Researcher: The binder covers a patch of strands and loops on aspartate 1-decarboxylase, along with part of its C-terminal tail.

The target is: MKTFISGKIHRICVTEAELDYIGSVTIDAEIMAEANIEPYERVDVANVTNGERFTTYALPGKKGVFALNGGAARLGRPGDICIVMAYQLAESFPGAPALIIGENNEIVERLHYPLTEPRPIDGPGIDVTVQ

The starting binder is: GESLEEQRKRVMQQIRAYFDRNPELNNVVMLDTADDVRRYLADPANGRGLSPAEKEEVAQDFAVVRELQRRYRELDAAERAAAQ

Here is the predicted structure of the unmutated complex.
Amino acid sequence: MKTFISGKIHRICVTEAELDYIGSVTIDAEIMAEANIEPYERVDVANVTNGERFTTYALPGKKGVFALNGGAARLGRPGDICIVMAYQLAESFPGAPALIIGENNEIVERLHYPLTEPRPIDGPGIDVTVQ
Amino acid sequence: GESLEEQRKRVMQQIRAYFDRNPELNNVVMLDTADDVRRYLADPANGRGLSPAEKEEVAQDFAVVRELQRRYRELDAAERAAAQ
């Protein structure tokens, strides 16, 4: 048995940070389900904006929400961009969904690992890097 | 002058722009230093399509981004303290 990714939510934006709640993250229920993440499932959160990483559990919430509750609220704030990852045990990699999140925390692309073709190294953006 | 909130948001945009340009690094958030990025990109599976010069530029820019992330955390802490 080995640990593999079971679901990934890429670049979801924090909408709320509530220190007074019980520690968890709350995620748009549709996004959570499409990422193969069940209520109370353990997730790793990487905050790309501030560089923090933490482990917690996920709860389903309203459309567009990504809330940091309890202790997680000290590890981010509204507007921060995060990656959420869940893991599974298997003897070989069974595949996993990966969701690309856009403005207003809407799903803009649905991927499934393993990918059928390489992703571009330079994605779309406001700056052009030298190739 | 520029408020703590305005400074923090400006730094946030710089960090976001870096990761928008370098999506391969969004999958490996355990990288701490430019050397970590160099080692990561040295694996052909991770740095495919980048020249050696491009890999070095990505690694050097990552060190700047880590400083920006540290600055972002400092600004966030200062903003929270001012609100208490």

Modeller: Its first and fourth helices meet the target's loops around Thr49 and Arg77, while its second lies against the strands. All structures and binding outcomes here are computed predictions, not measurements. Each design is compared with the reference, the best binder so far.

Researcher: Binder Arg8, in the first helix, rests against target Arg77 despite their like charges. What does p.Arg8Lys do?

Modeller: It brings a large predicted loss, and the binder has no reliable placement. Lysine keeps the charge, so arginine's flat guanidinium group, which can stack on another arginine, may be what matters.

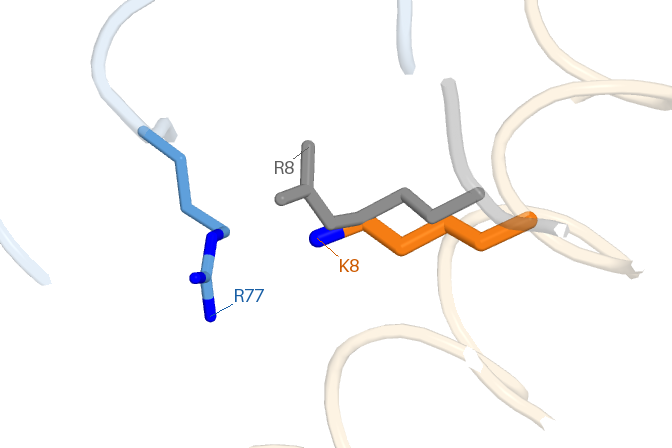
Close-up of p.Arg8Lys by target Arg77, with the old side chain gray, the new one orange and target residues blue. These views use one predicted model apiece and draw its polar contacts as dashes; the text counts only contacts that most of the models share.

Researcher: Binder Glu79, in the fourth helix, forms a salt bridge with that same Arg77. What about p.Glu79Met?

Modeller: Predicted binding is reduced, and the arrangement of the complex becomes uncertain. Methionine is uncharged, so losing the bridge is the likely cost.

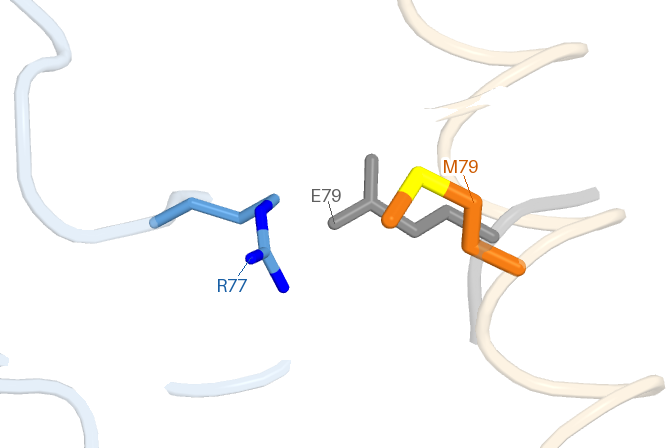
Close-up of p.Glu79Met with target Arg77.

Researcher: And p.Glu24Asp/p.Glu79Lys? It changes the same bridging residue plus binder Glu24, which has no consistent target contact in the second helix.

Modeller: That design is inferior by the score, again without a dependable binding mode. Lysine could repel target Arg77, though the two substitutions cannot be judged separately.

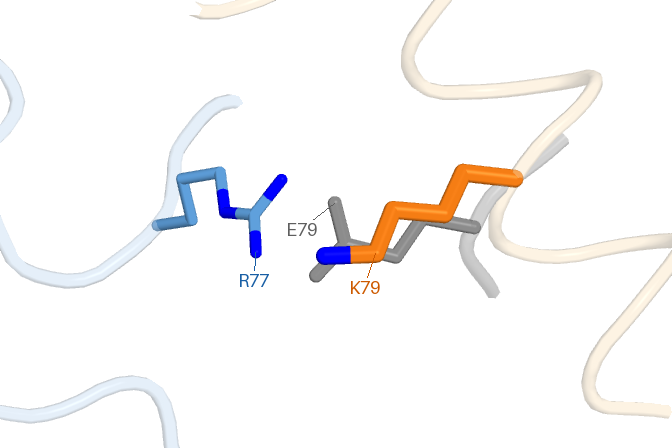
Close-up of p.Glu79Lys with target Arg77.

Researcher: Binder Asn26, in the second helix, lies against target His10. How does p.Asn26Gln fare?

Modeller: It is a better predicted binder and becomes the reference. Gln26 only brushes target Arg11, Val48 and Ile83, but binder Arg21 gains packing and hydrogen bonds at target Asp122 and Pro124. The benefit may therefore be indirect, through a better fit against the tail.

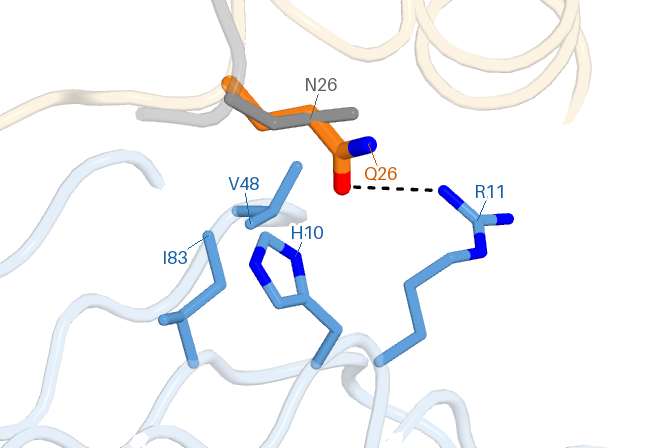
Close-up of p.Asn26Gln with target His10, Arg11, Val48 and Ile83.

Researcher: What happens with p.Leu31Ser/p.Val58Lys? Binder Leu31, in a loop, grazes target Arg53, and Val58, in the fourth helix, sits on target Gly123 and Pro124.

Modeller: This is expected to be a weaker binder. Ser31 makes no lasting contact, and Lys58 forms a salt bridge with target Asp122. However, the binder shifts, and its residues 14, 17 and 21 lose contacts with the tail, which may outweigh the new bridge.

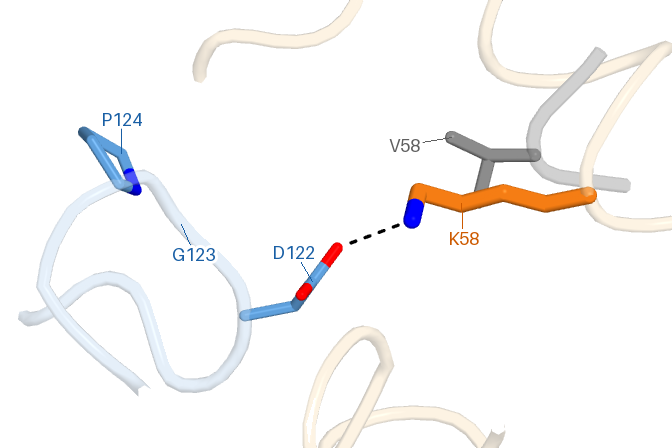
Close-up of p.Val58Lys with target Asp122, Gly123 and Pro124.

Researcher: Binder Arg66, in the fourth helix, is near another positive charge, target Arg53. What comes of p.Arg66Glu?

Modeller: Predicted binding is greatly reduced, and no trustworthy pose emerges. An opposite charge looks attractive on paper, and the contacts do not explain the loss.

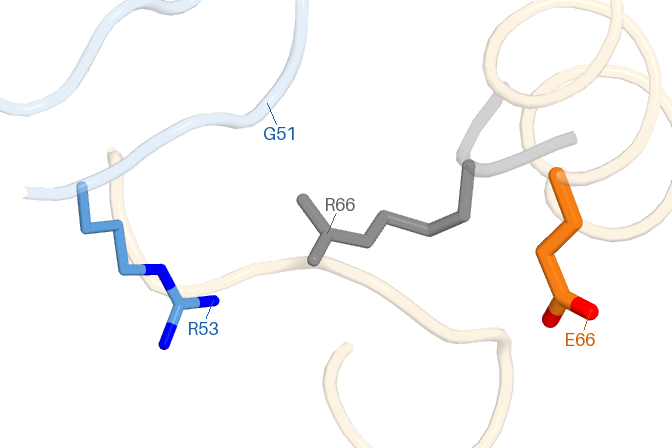
Close-up of p.Arg66Glu, overlaid on the reference pose, with target Gly51 and Arg53.

Researcher: Binder Arg16, in the first helix, hydrogen-bonds to the backbone of target Gly79 and leans on Ile81. What if it changes along with the Glu79 bridge, in p.Arg16Val/p.Glu79Met?

Modeller: The design is far inferior by the score. Val16 only skims target Arg11, Met79 only skims target Arg77, and binder Arg8 leaves Arg77 for target Asp80. The methionine is already unfavorable alone, and losing the hydrogen bond at position 16 may add to that.

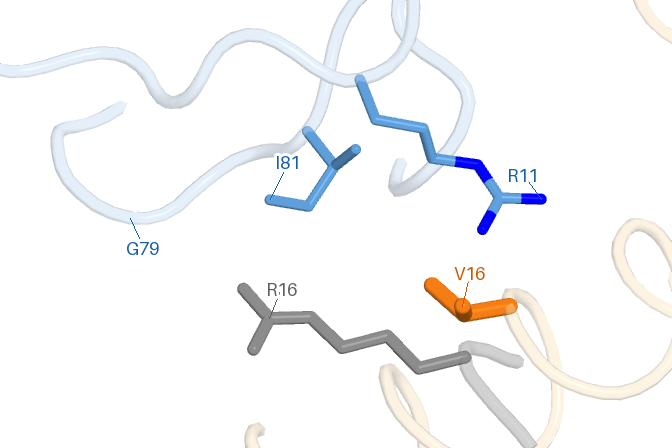
Close-up of p.Arg16Val with target Arg11, Gly79 and Ile81.

Researcher: And p.Arg16Lys/p.Leu68Ala? Besides that arginine, it replaces binder Leu68, which nestles against target Val128 and Val130 from the fourth helix.

Modeller: It is a poorer predicted binder, with a shifted pose. Lys16 sits near the like-charged target Arg11 without the old hydrogen bond, and Ala68 has no persistent contact. Either the lost bond or the lost hydrophobic packing could be responsible.

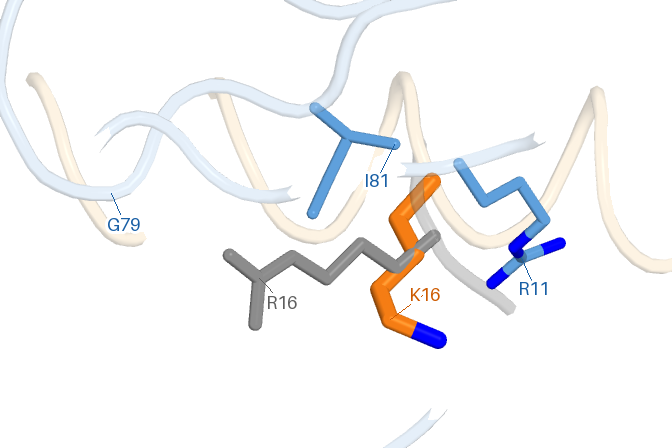
Close-up of p.Arg16Lys with target Arg11, Gly79 and Ile81.

Researcher: Binder Gln69, in the fourth helix, hydrogen-bonds to the backbone of target Val48 and fits against Asn50 and Gly51. What does p.Gln69Ile give?

Modeller: A large predicted loss, with the binder's position left uncertain. Isoleucine's branched, nonpolar side chain cannot make that hydrogen bond, which is a likely cause.

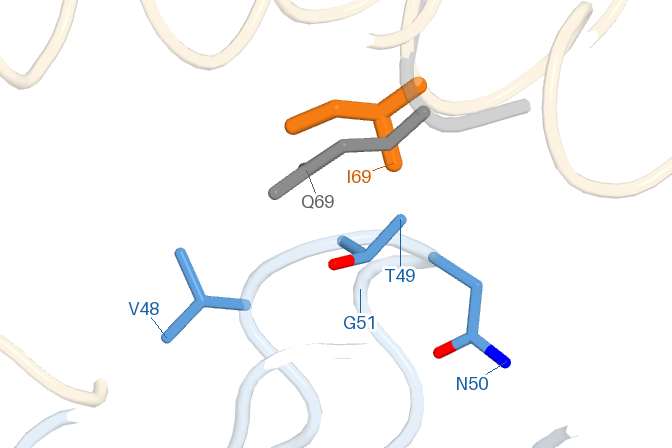
Close-up of p.Gln69Ile, overlaid on the reference pose, with target Val48, Thr49, Asn50 and Gly51.

Researcher: What about p.Gln69Asn, which keeps an amide at that site?

Modeller: It too is expected to be a much weaker binder, and has no reliable pose. Asparagine is one carbon shorter, so the two results suggest that the site needs both the amide and glutamine's reach.

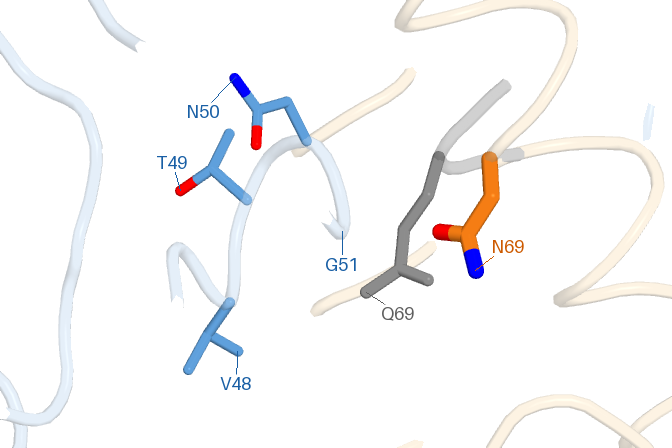
Close-up of p.Gln69Asn, overlaid on the reference pose, with target Val48, Thr49, Asn50 and Gly51.

Researcher: Binder Arg21, ending the first helix, hydrogen-bonds to the target backbone from Asp122 to Pro124 and rests on Asp122 and Ile126. How does p.Arg21Glu/p.Glu79Gly do, changing the partner of target Arg77 as well?

Modeller: Predicted binding is sharply reduced. Neither new residue holds a target contact, and the binder moves, losing other contacts along the tail. Glu21 may be repelled by target Asp122, while glycine removes the bridge and may loosen its helix. Their shares are unknown.

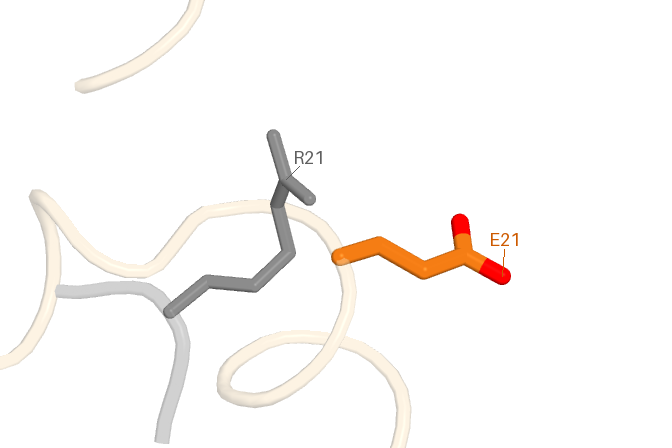
Close-up of p.Arg21Glu, with the old binder overlaid on the new pose and no target residue near enough to draw.

Researcher: In the first helix, binder Gln14 hydrogen-bonds to the backbone of target Thr129, and Arg16 still meets target Gly79 and Ile81. What about p.Gln14Leu/p.Arg16His?

Modeller: This is superior by the score, and both substitutions enter the reference. Leu14 lightly touches target Val128. His16 keeps the packing on target Ile81 and both hydrogen-bonds to and lies against Thr49. A compact polar ring plausibly suits that spot, but neither substitution can be credited alone.

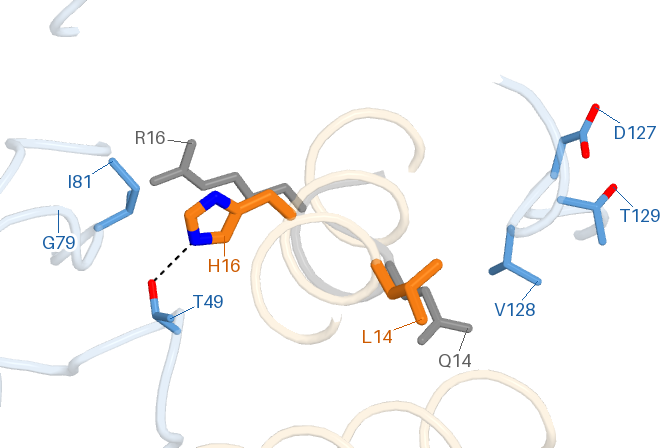
Close-up of p.Gln14Leu/p.Arg16His with target Thr49, Gly79, Ile81, Val128 and Thr129.

Researcher: Binder Glu24 now rests against target Arg119 and Ile121. What does p.Glu24Lys do?

Modeller: Predicted binding is essentially unchanged, so the reference stays. Lys24 has no regular contact, and the binder shifts. New contacts from binder Val29 and Met30 to the strands may offset those lost.

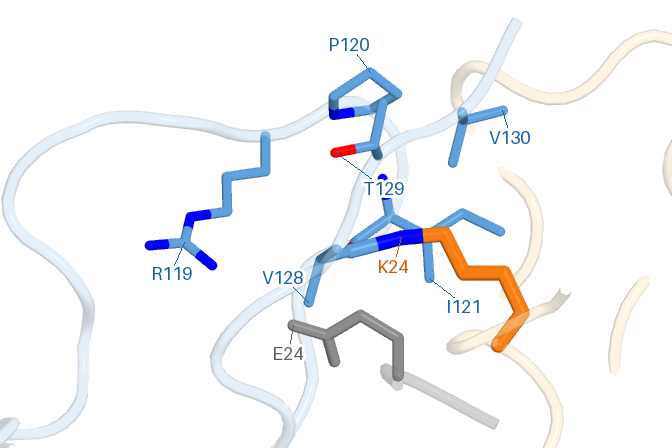
Close-up of p.Glu24Lys with target Arg119, Pro120 and Ile121.

Researcher: And p.His16Gln/p.Tyr72Ser? Binder His16 holds target Thr49 and Ile81, while Tyr72, in the fourth helix, covers target Thr49 and Asn50 and hydrogen-bonds to Asp80.

Modeller: That is a far poorer predicted binder, with no dependable placement. Both rings flanking target Thr49 disappear, and serine is probably too short to replace tyrosine's contacts, though the loss belongs to the pair.

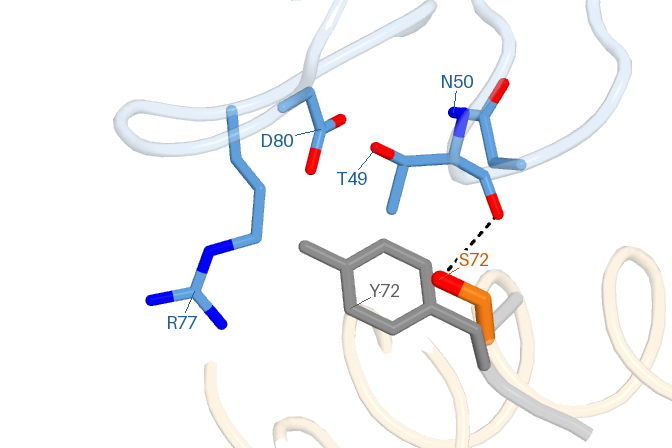
Close-up of p.Tyr72Ser with target Thr49, Asn50, Arg77 and Asp80.

Researcher: Binder Val29, in the second helix, touches target Met85, and its backbone hydrogen-bonds to target Arg53. How does p.Val29Tyr compare?

Modeller: It is about level by the score and is not kept. Tyr29 retains both contacts and adds a hydrogen bond to target Tyr87. There seems to be room for a ring, but little reward for it.

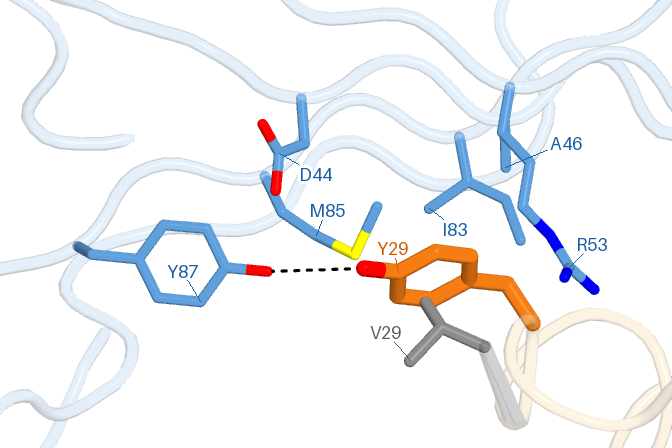
Close-up of p.Val29Tyr with target Arg53, Met85 and Tyr87.

Researcher: Binder Tyr18, in the first helix, has no consistent target contact. What about p.Tyr18Phe?

Modeller: Predicted binding stays much the same, and tyrosine remains. Phe18 has no firm contact either, so the hydroxyl appears dispensable here.

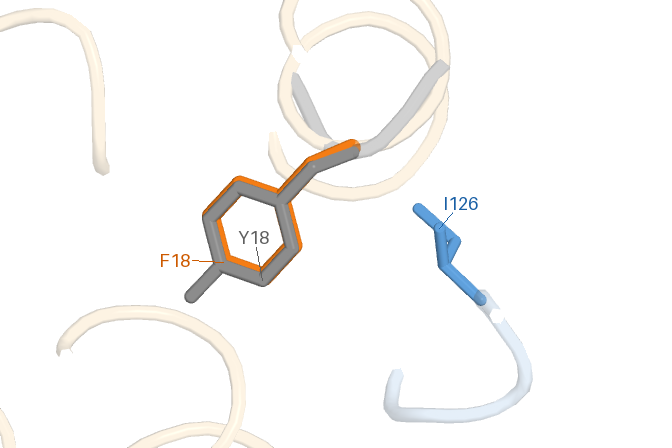
Close-up of p.Tyr18Phe with target Ile126.

Researcher: Binder Gln26 now hydrogen-bonds to target Arg11 and lies against it, Val48 and Ile83, while its neighbor Asn27 rests on target His10. What does p.Gln26Ser/p.Asn27Asp give?

Modeller: A predicted gain, and the pair is carried forward. Ser26 sits on target Val48, and Asp27 forms a salt bridge with target Lys8. An acid probably suits this basic strand, although the smaller serine may also contribute.

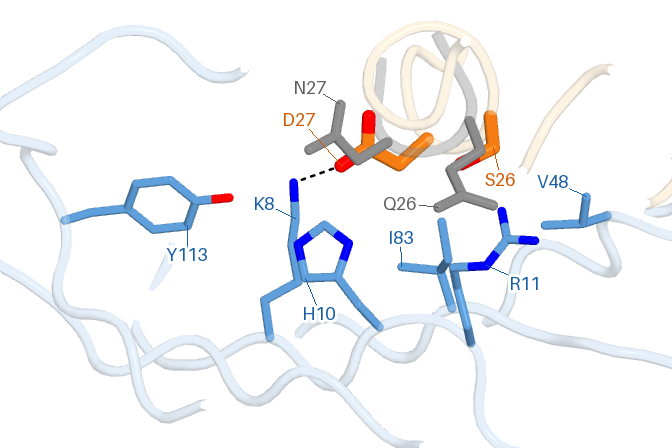
Close-up of p.Gln26Ser/p.Asn27Asp with target Lys8, His10, Arg11, Val48 and Ile83.

Researcher: Binder Arg48, in a loop, makes no lasting target contact in this reference. What happens with p.Arg48Ala?

Modeller: It is expected to be a stronger binder and becomes the reference. Ala48 tucks against target Pro118 and forms a backbone-to-backbone hydrogen bond with Ile121. Binder Tyr18, Asn22 and Pro23 also gain contacts. Removing a long, positive side chain near target Arg119 may let the tail settle closer.

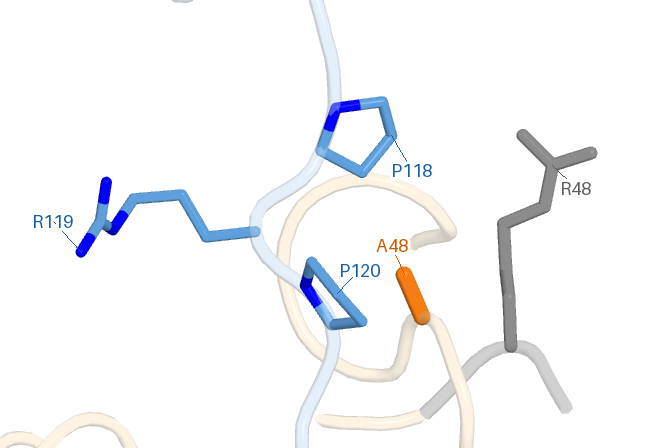
Close-up of p.Arg48Ala with target Pro118, Arg119 and Pro120.

Researcher: Binder Leu25, in the second helix, sits against target Ile121. What about p.Leu25Phe?

Modeller: Predicted binding is reduced, so leucine stays. Phe25 still meets target Ile121, but the new contacts of binder Tyr18, Asn22 and Pro23 vanish, while binder Arg21 gains some. The bulkier ring probably disturbs the fit against the tail.

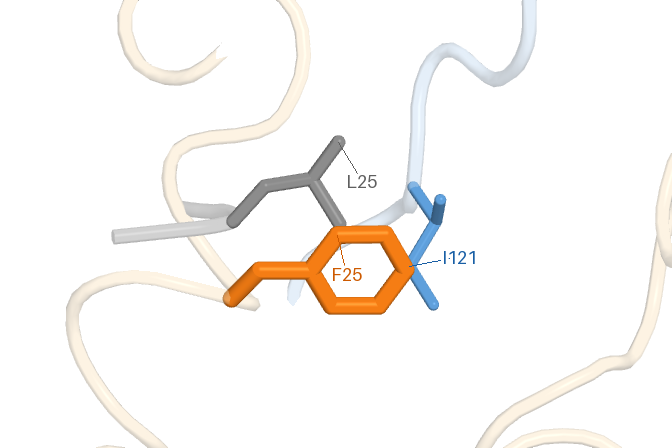
Close-up of p.Leu25Phe with target Ile121.

Researcher: Which design is best overall?

Modeller: The one carrying p.Gln14Leu/p.Arg16His/p.Asn26Ser/p.Asn27Asp/p.Arg48Ala relative to the start. It is a far better predicted binder, and its interface is modelled with confidence, though real binding remains unknown.

Its sequence is: GESLEEQRKRVMQLIHAYFDRNPELSDVVMLDTADDVRRYLADPANGAGLSPAEKEEVAQDFAVVRELQRRYRELDAAERAAAQ

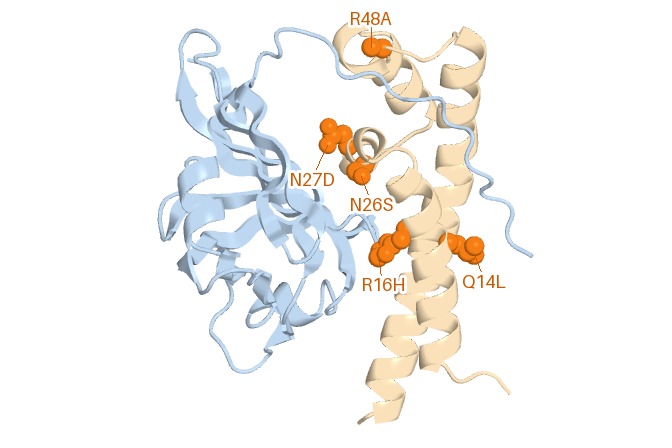
The whole final complex, with the target pale blue, the binder pale orange and side chains that differ from the start as orange spheres.

Researcher: So what does this target want from a binder?

Modeller: At the target loop from Val48 to Gly51, the predictions favor binder Gln69, with an amide long enough to reach the backbone. They also favor the rings of binder His16 and Tyr72 beside target Thr49, though those are judged only in paired substitutions. Around target Arg77, they favor an acid at binder position 79 and arginine at position 8. Binder Arg66 is worth keeping too, for reasons the contacts leave open.

Along the strands, the favored binder combination is a small Ser26 with an acidic Asp27 facing target Lys8. Against the tail, the predictions prefer alanine at binder position 48 and leucine over phenylalanine at 25. Paired results also argue for keeping binder Arg21 and the hydrophobic Val58 and Leu68. Binder positions 18, 24 and 29 tolerate the single substitutions tried.

The predictions argue against shortening binder Gln69 or making it nonpolar, removing the acid opposite target Arg77, and crowding target Ile121. They also caution against reversing a charge just because like charges lie close, or assuming that a new salt bridge helps when the rest of the binder moves.